# Designing a minibinder against a Variovorax DUF2591 protein

An arginine on a loop is the landmark of this site, next to a stretch of strands and loops carrying a tyrosine, two methionines and a leucine. The target is a DUF2591 family protein from Variovorax paradoxus, possibly one domain of it, and the binder is a helical miniprotein of 81 residues. Every complex here is modeled, so the binding outcomes are predictions and nothing is measured.

Target sequence: MKLKVSELSAAELDRFVAILERRAPGADFSPSTIHAHGSPLLDREDVMLSPMPTHRRDWLAVATDREGSPRGANRGTYQQGPSQLIAGMRALLSKYVGPEFEAKDVDAAGARRRRPR

Starting binder: MSFFERLREKIERDPDSEVTEEEFERVKEKTEKILDRHGGNPEKVNKIDFLNEVTDAVGLDPNDGEILLRAYVEKYGEKLQ

Folding the sequences together gives this model.
Amino acid sequence: MKLKVSELSAAELDRFVAILERRAPGADFSPSTIHAHGSPLLDREDVMLSPMPTHRRDWLAVATDREGSPRGANRGTYQQGPSQLIAGMRALLSKYVGPEFEAKDVDAAGARRRRPR
Amino acid sequence: MSFFERLREKIERDPDSEVTEEEFERVKEKTEKILDRHGGNPEKVNKIDFLNEVTDAVGLDPNDGEILLRAYVEKYGEKLQ
Repeated sequence: MKLKVSELSAAELDRFVAILERRAPGADFSPSTIHAHGSPLLDREDVMLSPMPTHRRDWLAVATDREGSPRGANRGTYQQGPSQLIAGMRALLSKYVGPEFEAKDVDAAGARRRRPR
Repeated sequence: MSFFERLREKIERDPDSEVTEEEFERVKEKTEKILDRHGGNPEKVNKIDFLNEVTDAVGLDPNDGEILLRAYVEKYGEKLQ
């Protein structure tokens, strides 16, 4: 069953980002709601955040490429969310699993984020 | 003012924008195709899907993608999202 990153709840984001980050099951880790947990990941992945140009106080996010890659080549998809952390975690996750994914594939995507030895 | 006139004005006023004339024409063509696919009705177009489809097709960087979205929302409002 394919999941859409744009539709994930904060709890689902926390679960999948934990898998991506290889955090132990049950770790106290809530990157979509706690800035101390999520902000370091947004910085690491060079996530661009800006207010949506709407009345809803939503946020636009996209993970960018710091290395001067070809224009647009290595980013995830644009995502929105009701907070910086939710939008940012959606953008971060989409960079590694795409805008749609199967839950079983997240661990393998995390391995690709960390280069093999 | 048309969407494309808004977009060009925003590109010209943003010192960090790198959109070339060739890229601008590709944005125009892709935008027209997306609107045609929805019967010419921007209210039927999801603005984030629009943003992703155009920026991917043209290869726009995130700053220019944000400019594109701002122009789109200013012209057509929030009716779709």

Each variant is compared with the baseline, the best design so far. Replacements are always in the binder.

## The Arg71 loop and the Tyr78 patch

The first variant combines glutamate 18 to lysine, aspartate 56 to leucine and aspartate 61 to glycine. Glu18 has a backbone hydrogen bond to target Arg71, Asp56 a salt bridge with target Arg75, and Asp61 lies against Arg71. For this trio, the model expects binding to rise, and all three carry forward as the baseline.

Lys18 keeps the backbone bond and also leans on Arg71, while Leu56 has no steady contact. Binder Pro62 gains target Gly72 and Ala73, and binder Arg70 bonds to the backbone of target Pro51. The small Gly61 may let the loops nestle closer, but no single replacement can be credited.

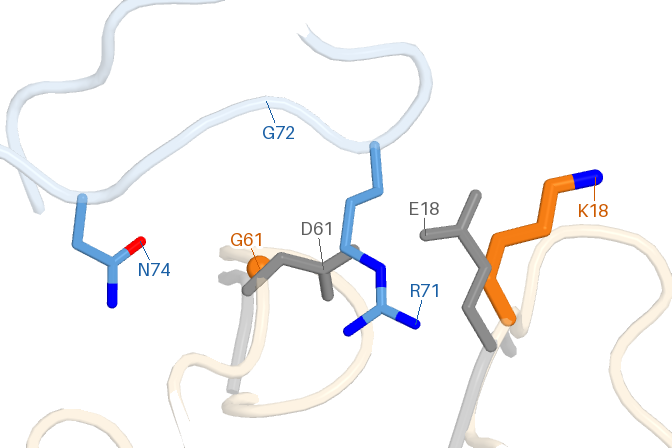
Aspartate 61 to glycine and glutamate 18 to lysine near target Arg71, Gly72 and Asn74, with old side chains gray, new ones orange and target residues blue. Dashes in these pictures mark polar contacts in a single prediction; the text follows the consensus of the predictions, so the two can differ.

Next come lysine 18 to threonine, valine 27 to isoleucine and arginine 37 to lysine. Only Lys18 has a steady contact, with target Arg71. In a word, the prediction is neutral, and the baseline stays. Thr18 still rests on Arg71 without the backbone bond, which suggests that bond is dispensable.

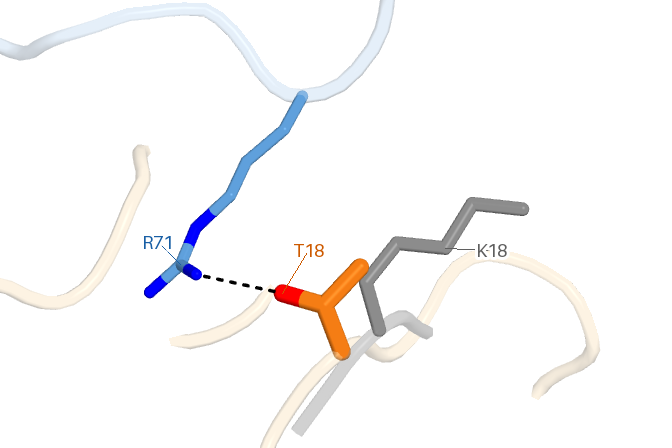
Lysine 18 to threonine beside target Arg71.

Leucine 51 to methionine changes a helix 3 residue seated on target Leu60 and Tyr78. Following this replacement, predicted binding is sharply reduced. Met51 touches the same pair, but binder Arg70 loses its bond to Pro51. Branched leucine probably fits here more snugly than a longer, more flexible chain.

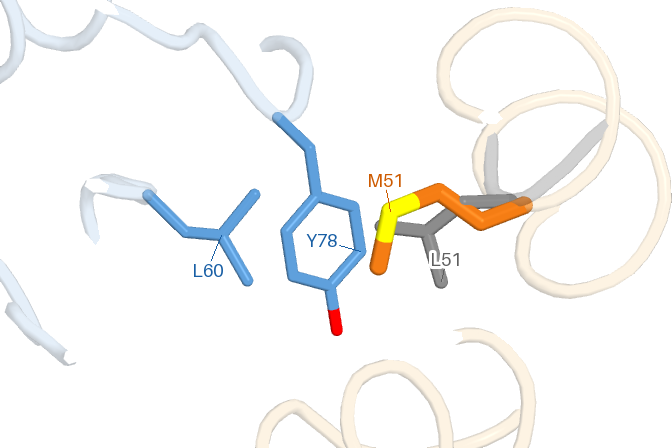
Leucine 51 to methionine against target Leu60 and Tyr78.

Another variant joins lysine 47 to leucine, glycine 59 to glutamine and glutamine 81 to asparagine. Lys47 rests on target Met52, Gly59 grazes Arg71, and Gln81 has no steady partner. The model expects binding to fall steeply. Leu47 still meets Met52, but binder Lys18 and Pro62 lose their packing on the Arg71 loop. A side chain at 59 might disturb that fit, though it is not tested alone.

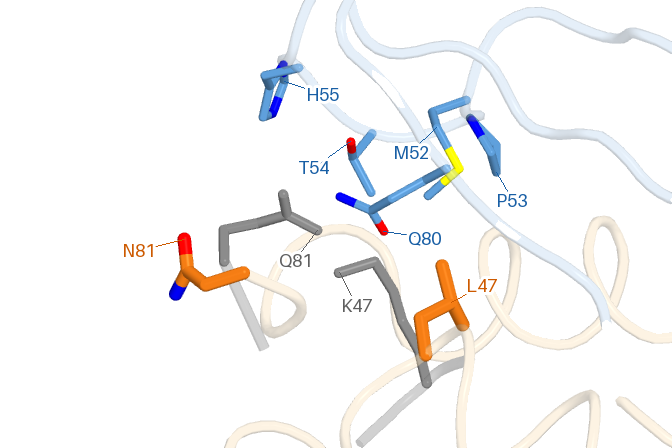
Lysine 47 to leucine and glutamine 81 to asparagine, with target Met52, Pro53, Thr54, His55 and Gln80.

## Binder residues facing the Arg71 loop

Glutamate 23 to tyrosine replaces a helix 2 residue that forms a salt bridge with target Arg71. My short summary of the prediction is much worse. Tyr23 finds no steady contact, and binder Lys18 and Pro62 again lose packing on the loop. The carboxylate probably holds the arginine in place, which a neutral ring cannot do as well.

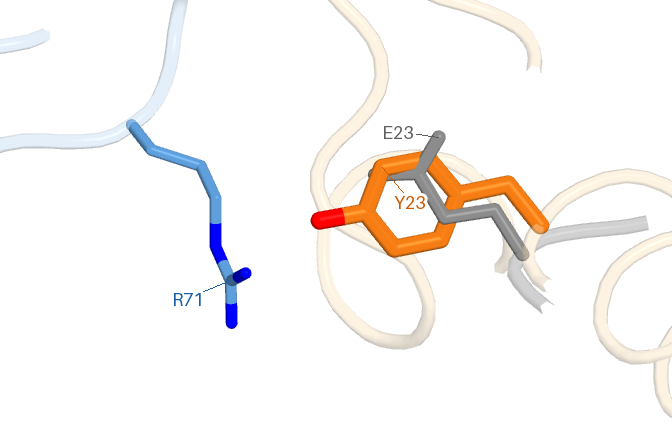
Glutamate 23 to tyrosine beside target Arg71.

Lysine 18 to tryptophan comes with proline 62 to serine and leucine 69 to tyrosine. On the target, Lys18 touches Arg71 and Leu69 covers Met52, Pro53 and Leu60. Pro62 sits among Met48, Thr64, Gly72 and Ala73, with a backbone bond to Tyr78. Following these replacements, predicted binding is greatly reduced, and the binder cannot be placed reliably. Changing two central nonpolar contacts at once is a plausible cause.

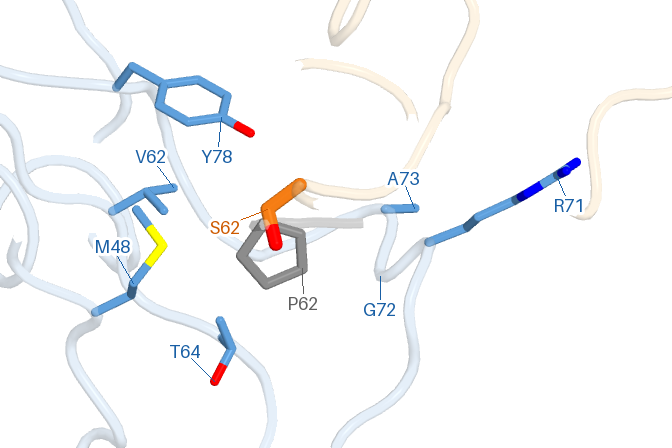
Proline 62 to serine among target Met48, Val62, Thr64, Arg71, Gly72, Ala73 and Tyr78.

Valine 19 to tyrosine alters a loop residue that only brushes target Arg71. Here the model expects binding to fall. Tyr19 gets no better grip, while binder Lys18 and Pro62 lose packing on the target loop. The extra bulk may unsettle its neighbors.

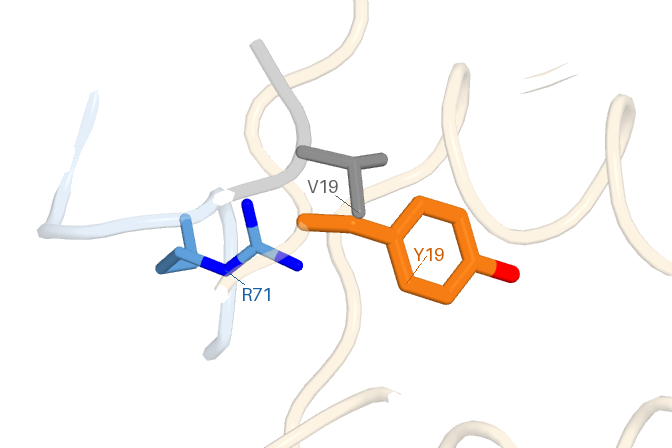
Valine 19 to tyrosine near target Arg71.

Now take glutamate 23 to aspartate, lysine 47 to arginine and glutamine 81 to glutamate. Glu23 pairs with target Arg71, Lys47 lies on Met52, and Gln81 has no steady contact. The one-word forecast is worse. Asp23 keeps the salt bridge, but Arg47 only skims target Met52 and Thr54, and Glu81 hardly reaches Arg56. Looser packing at 47 or the shorter acid at 23 could be responsible.

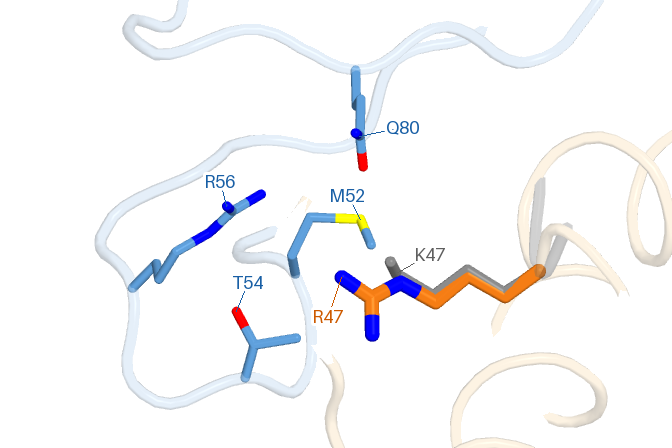
Lysine 47 to arginine near target Met52, Thr54, Arg56 and Gln80.

## Helices 3 and 4 on the nonpolar face

Proline 62 to arginine changes the start of helix 4, which nestles against target Met48, Thr64, Gly72 and Ala73. Following it, modeled binding is strongly reduced. Arg62 keeps the backbone bond to Tyr78 and meets target Met48 and Val62, but gives up the other three, and binder Arg70 loses its bond to Pro51. A compact ring that suits a helix start seems to fit this niche better than a long charged chain.

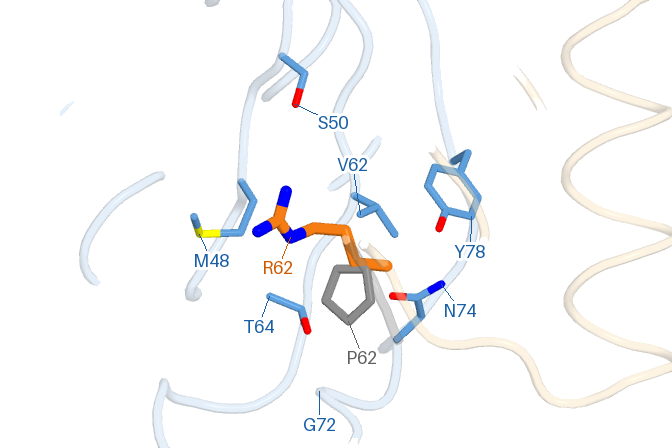
Proline 62 to arginine, with target Met48, Ser50, Val62, Thr64, Gly72, Asn74 and Tyr78.

Glutamate 23 to glutamine is grouped with isoleucine 48 to valine and glycine 65 to valine. Glu23 bridges to target Arg71, Ile48 contacts Met52, and Gly65 lies just within reach of Tyr78. The model expects binding to drop a long way, and it finds no dependable arrangement. The lost charge, the shorter side chain at 48 and crowding at 65 are all candidates.

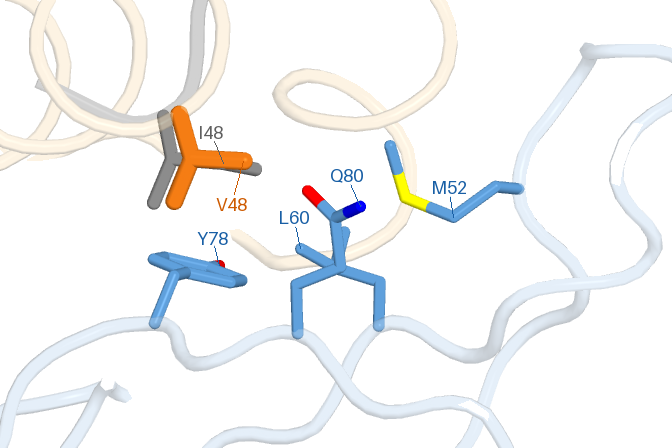
Isoleucine 48 to valine near target Met52, Leu60, Tyr78 and Gln80.

Then there are lysine 18 to threonine, asparagine 52 to glutamate and asparagine 63 to aspartate. Lys18 touches target Arg71, Asn63 grazes Met48, and Asn52 lies on Thr77 and Tyr78, hydrogen bonding to the tyrosine's backbone. Summed up, the prediction is far worse, with no trustworthy complex. Thr18 is tolerated in an earlier variant, so I suspect the new acids. Glutamate, for instance, cannot donate a hydrogen bond as an amide can.

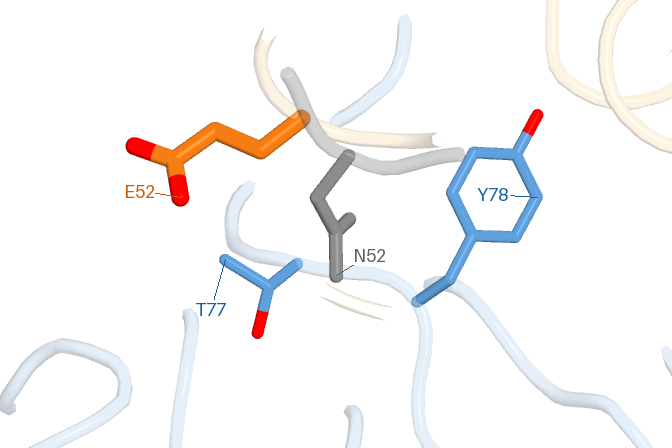
Asparagine 52 to glutamate by target Thr77 and Tyr78, with the variant laid onto the earlier design's pose.

## The binder's tail and the approach to helix 4

Glutamine 81 to leucine changes the C-terminal residue, which has no steady target contact. Following it, predicted binding is essentially unaltered, and the baseline stays. Leu81 finds no partner either, so the added hydrophobicity apparently has nothing to work on.

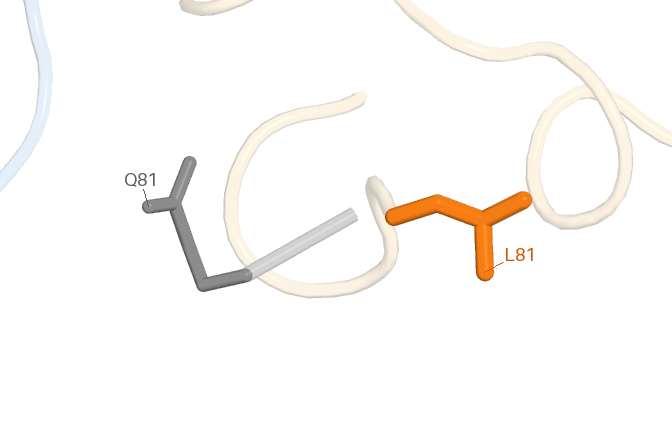
Glutamine 81 to leucine, with the old binder laid onto the new pose and no target residue close enough to draw.

Leucine 60 to valine alters a binder loop residue that lightly touches target Arg71 and Asn74. The model expects binding to fall sharply. The binder shifts: Val60 grazes target Pro70, binder Val73 picks up Thr54, and binder Lys18 and Pro62 lose packing on the Arg71 loop. With so little direct contact, this leucine probably matters by shaping the binder's own loop.

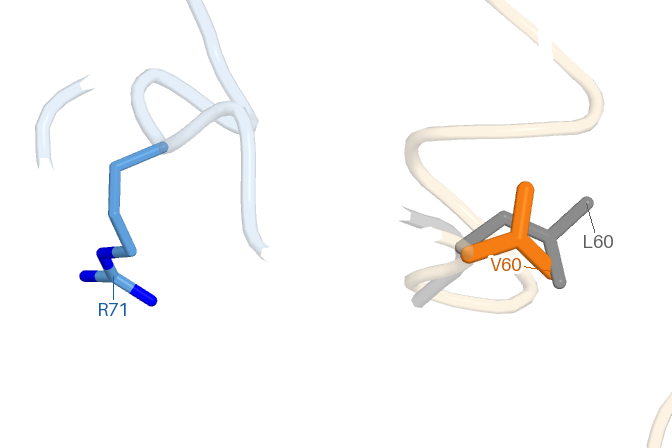
Leucine 60 to valine near target Arg71.

Aspartate 64 to glutamine replaces a helix 4 residue that has a salt bridge with target Arg71. In a word, the prediction is better, and Gln64 joins the baseline. It lies against Arg71 without a salt bridge, while binder Lys18 keeps only its backbone bond there. With binder Glu23 already supplying a countercharge, a neutral neighbor may cost less to strip of water than a second acid.

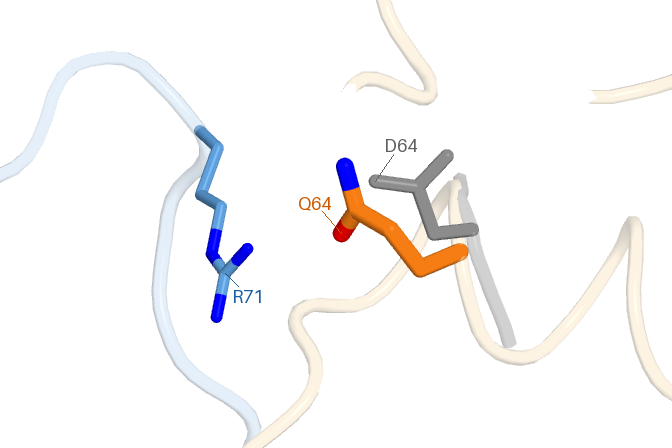
Aspartate 64 to glutamine beside target Arg71.

## The strand face from Met48 to Pro53

Glutamate 23 to leucine arrives with leucine 51 to alanine and arginine 70 to glutamate. On the target, Glu23 pairs with Arg71, Leu51 sits on Leu60 and Tyr78, and Arg70 bonds to the Pro51 backbone while resting on Pro53. Following these replacements, predicted binding is heavily reduced, and the placement is uncertain. Each plausibly removes a useful interaction, so the blame cannot be divided.

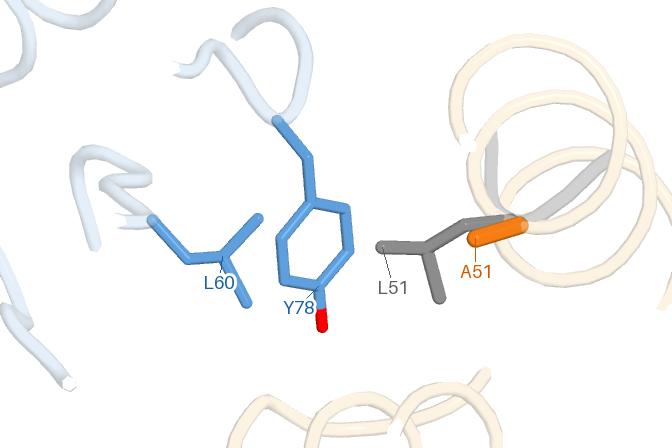
Leucine 51 to alanine by target Leu60 and Tyr78, with the variant laid onto the earlier design's pose.

Glutamate 66 to glutamine changes a residue that hydrogen bonds to target Ser50. The model expects binding to hold, and the baseline keeps Glu66. Gln66 rests on target Met48 instead, and binder Gly61 gains a backbone bond to Tyr78, which looks like an even trade.

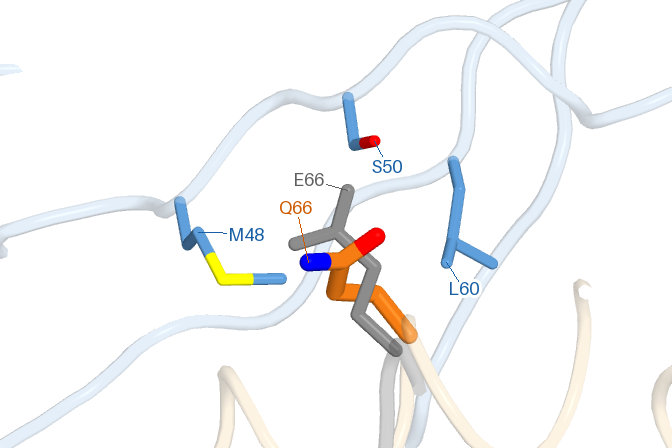
Glutamate 66 to glutamine near target Met48, Ser50 and Leu60.

Leucine 51 to tryptophan goes with arginine 70 to leucine and glutamine 81 to histidine. Leu51 contacts target Leu60 and Tyr78, Arg70 holds Pro51 and Pro53, and Gln81 brushes His55. I'd sum up the prediction as much worse, with no reliable binding arrangement. Tryptophan may overfill its space, and the side chain of Leu70 cannot hydrogen bond, but neither is isolated.

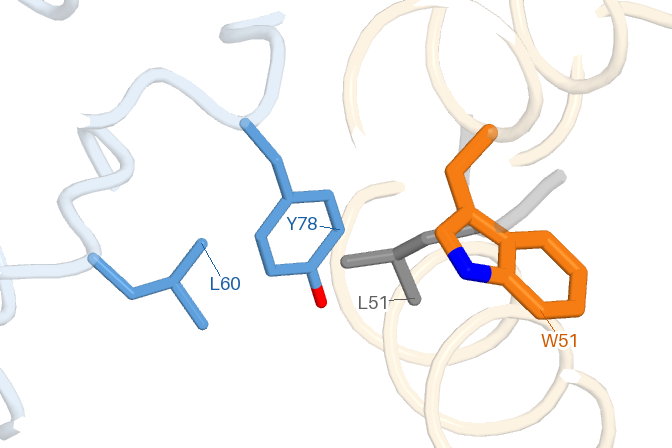
Leucine 51 to tryptophan by target Leu60 and Tyr78.

## What this target wants

The best design carries glutamate 18 to lysine, aspartate 56 to leucine, aspartate 61 to glycine and aspartate 64 to glutamine. It is predicted to bind better than the start, with a confidently modeled interface.

Final binder: MSFFERLREKIERDPDSKVTEEEFERVKEKTEKILDRHGGNPEKVNKIDFLNEVTLAVGLGPNQGEILLRAYVEKYGEKLQ

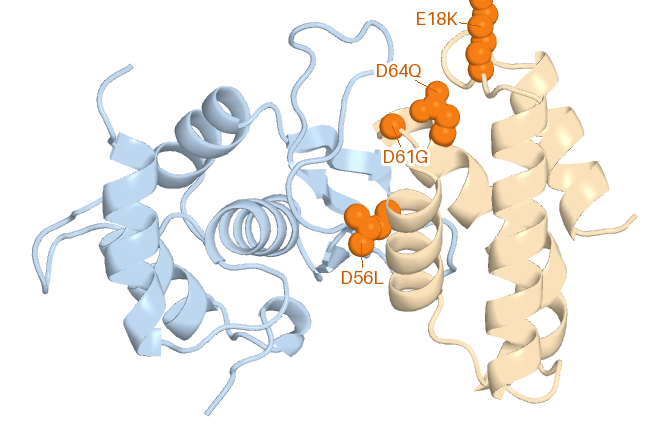
The final complex, with the target pale blue, the binder pale orange and side chains that differ from the start as orange spheres.

The predictions favor closely fitted nonpolar contacts: binder Leu51 on target Leu60 and Tyr78, and binder Pro62 among target Met48, Thr64, Gly72 and Ala73. Binder Lys47, Ile48, Leu69 and Val73 cover target Met52 and Pro53, while binder Asn52 and Arg70 bond to the target backbone, although none of these six is tested alone.

At target Arg71, the predictions favor an acid at binder position 23 and a neutral glutamine at 64. Binder positions 18, 66 and 81 allow some latitude. They disfavor a bulky ring at 19, loss of the charge at 23, a long charged chain at 62, and even conservative swaps of the binder's leucines at 51 and 60.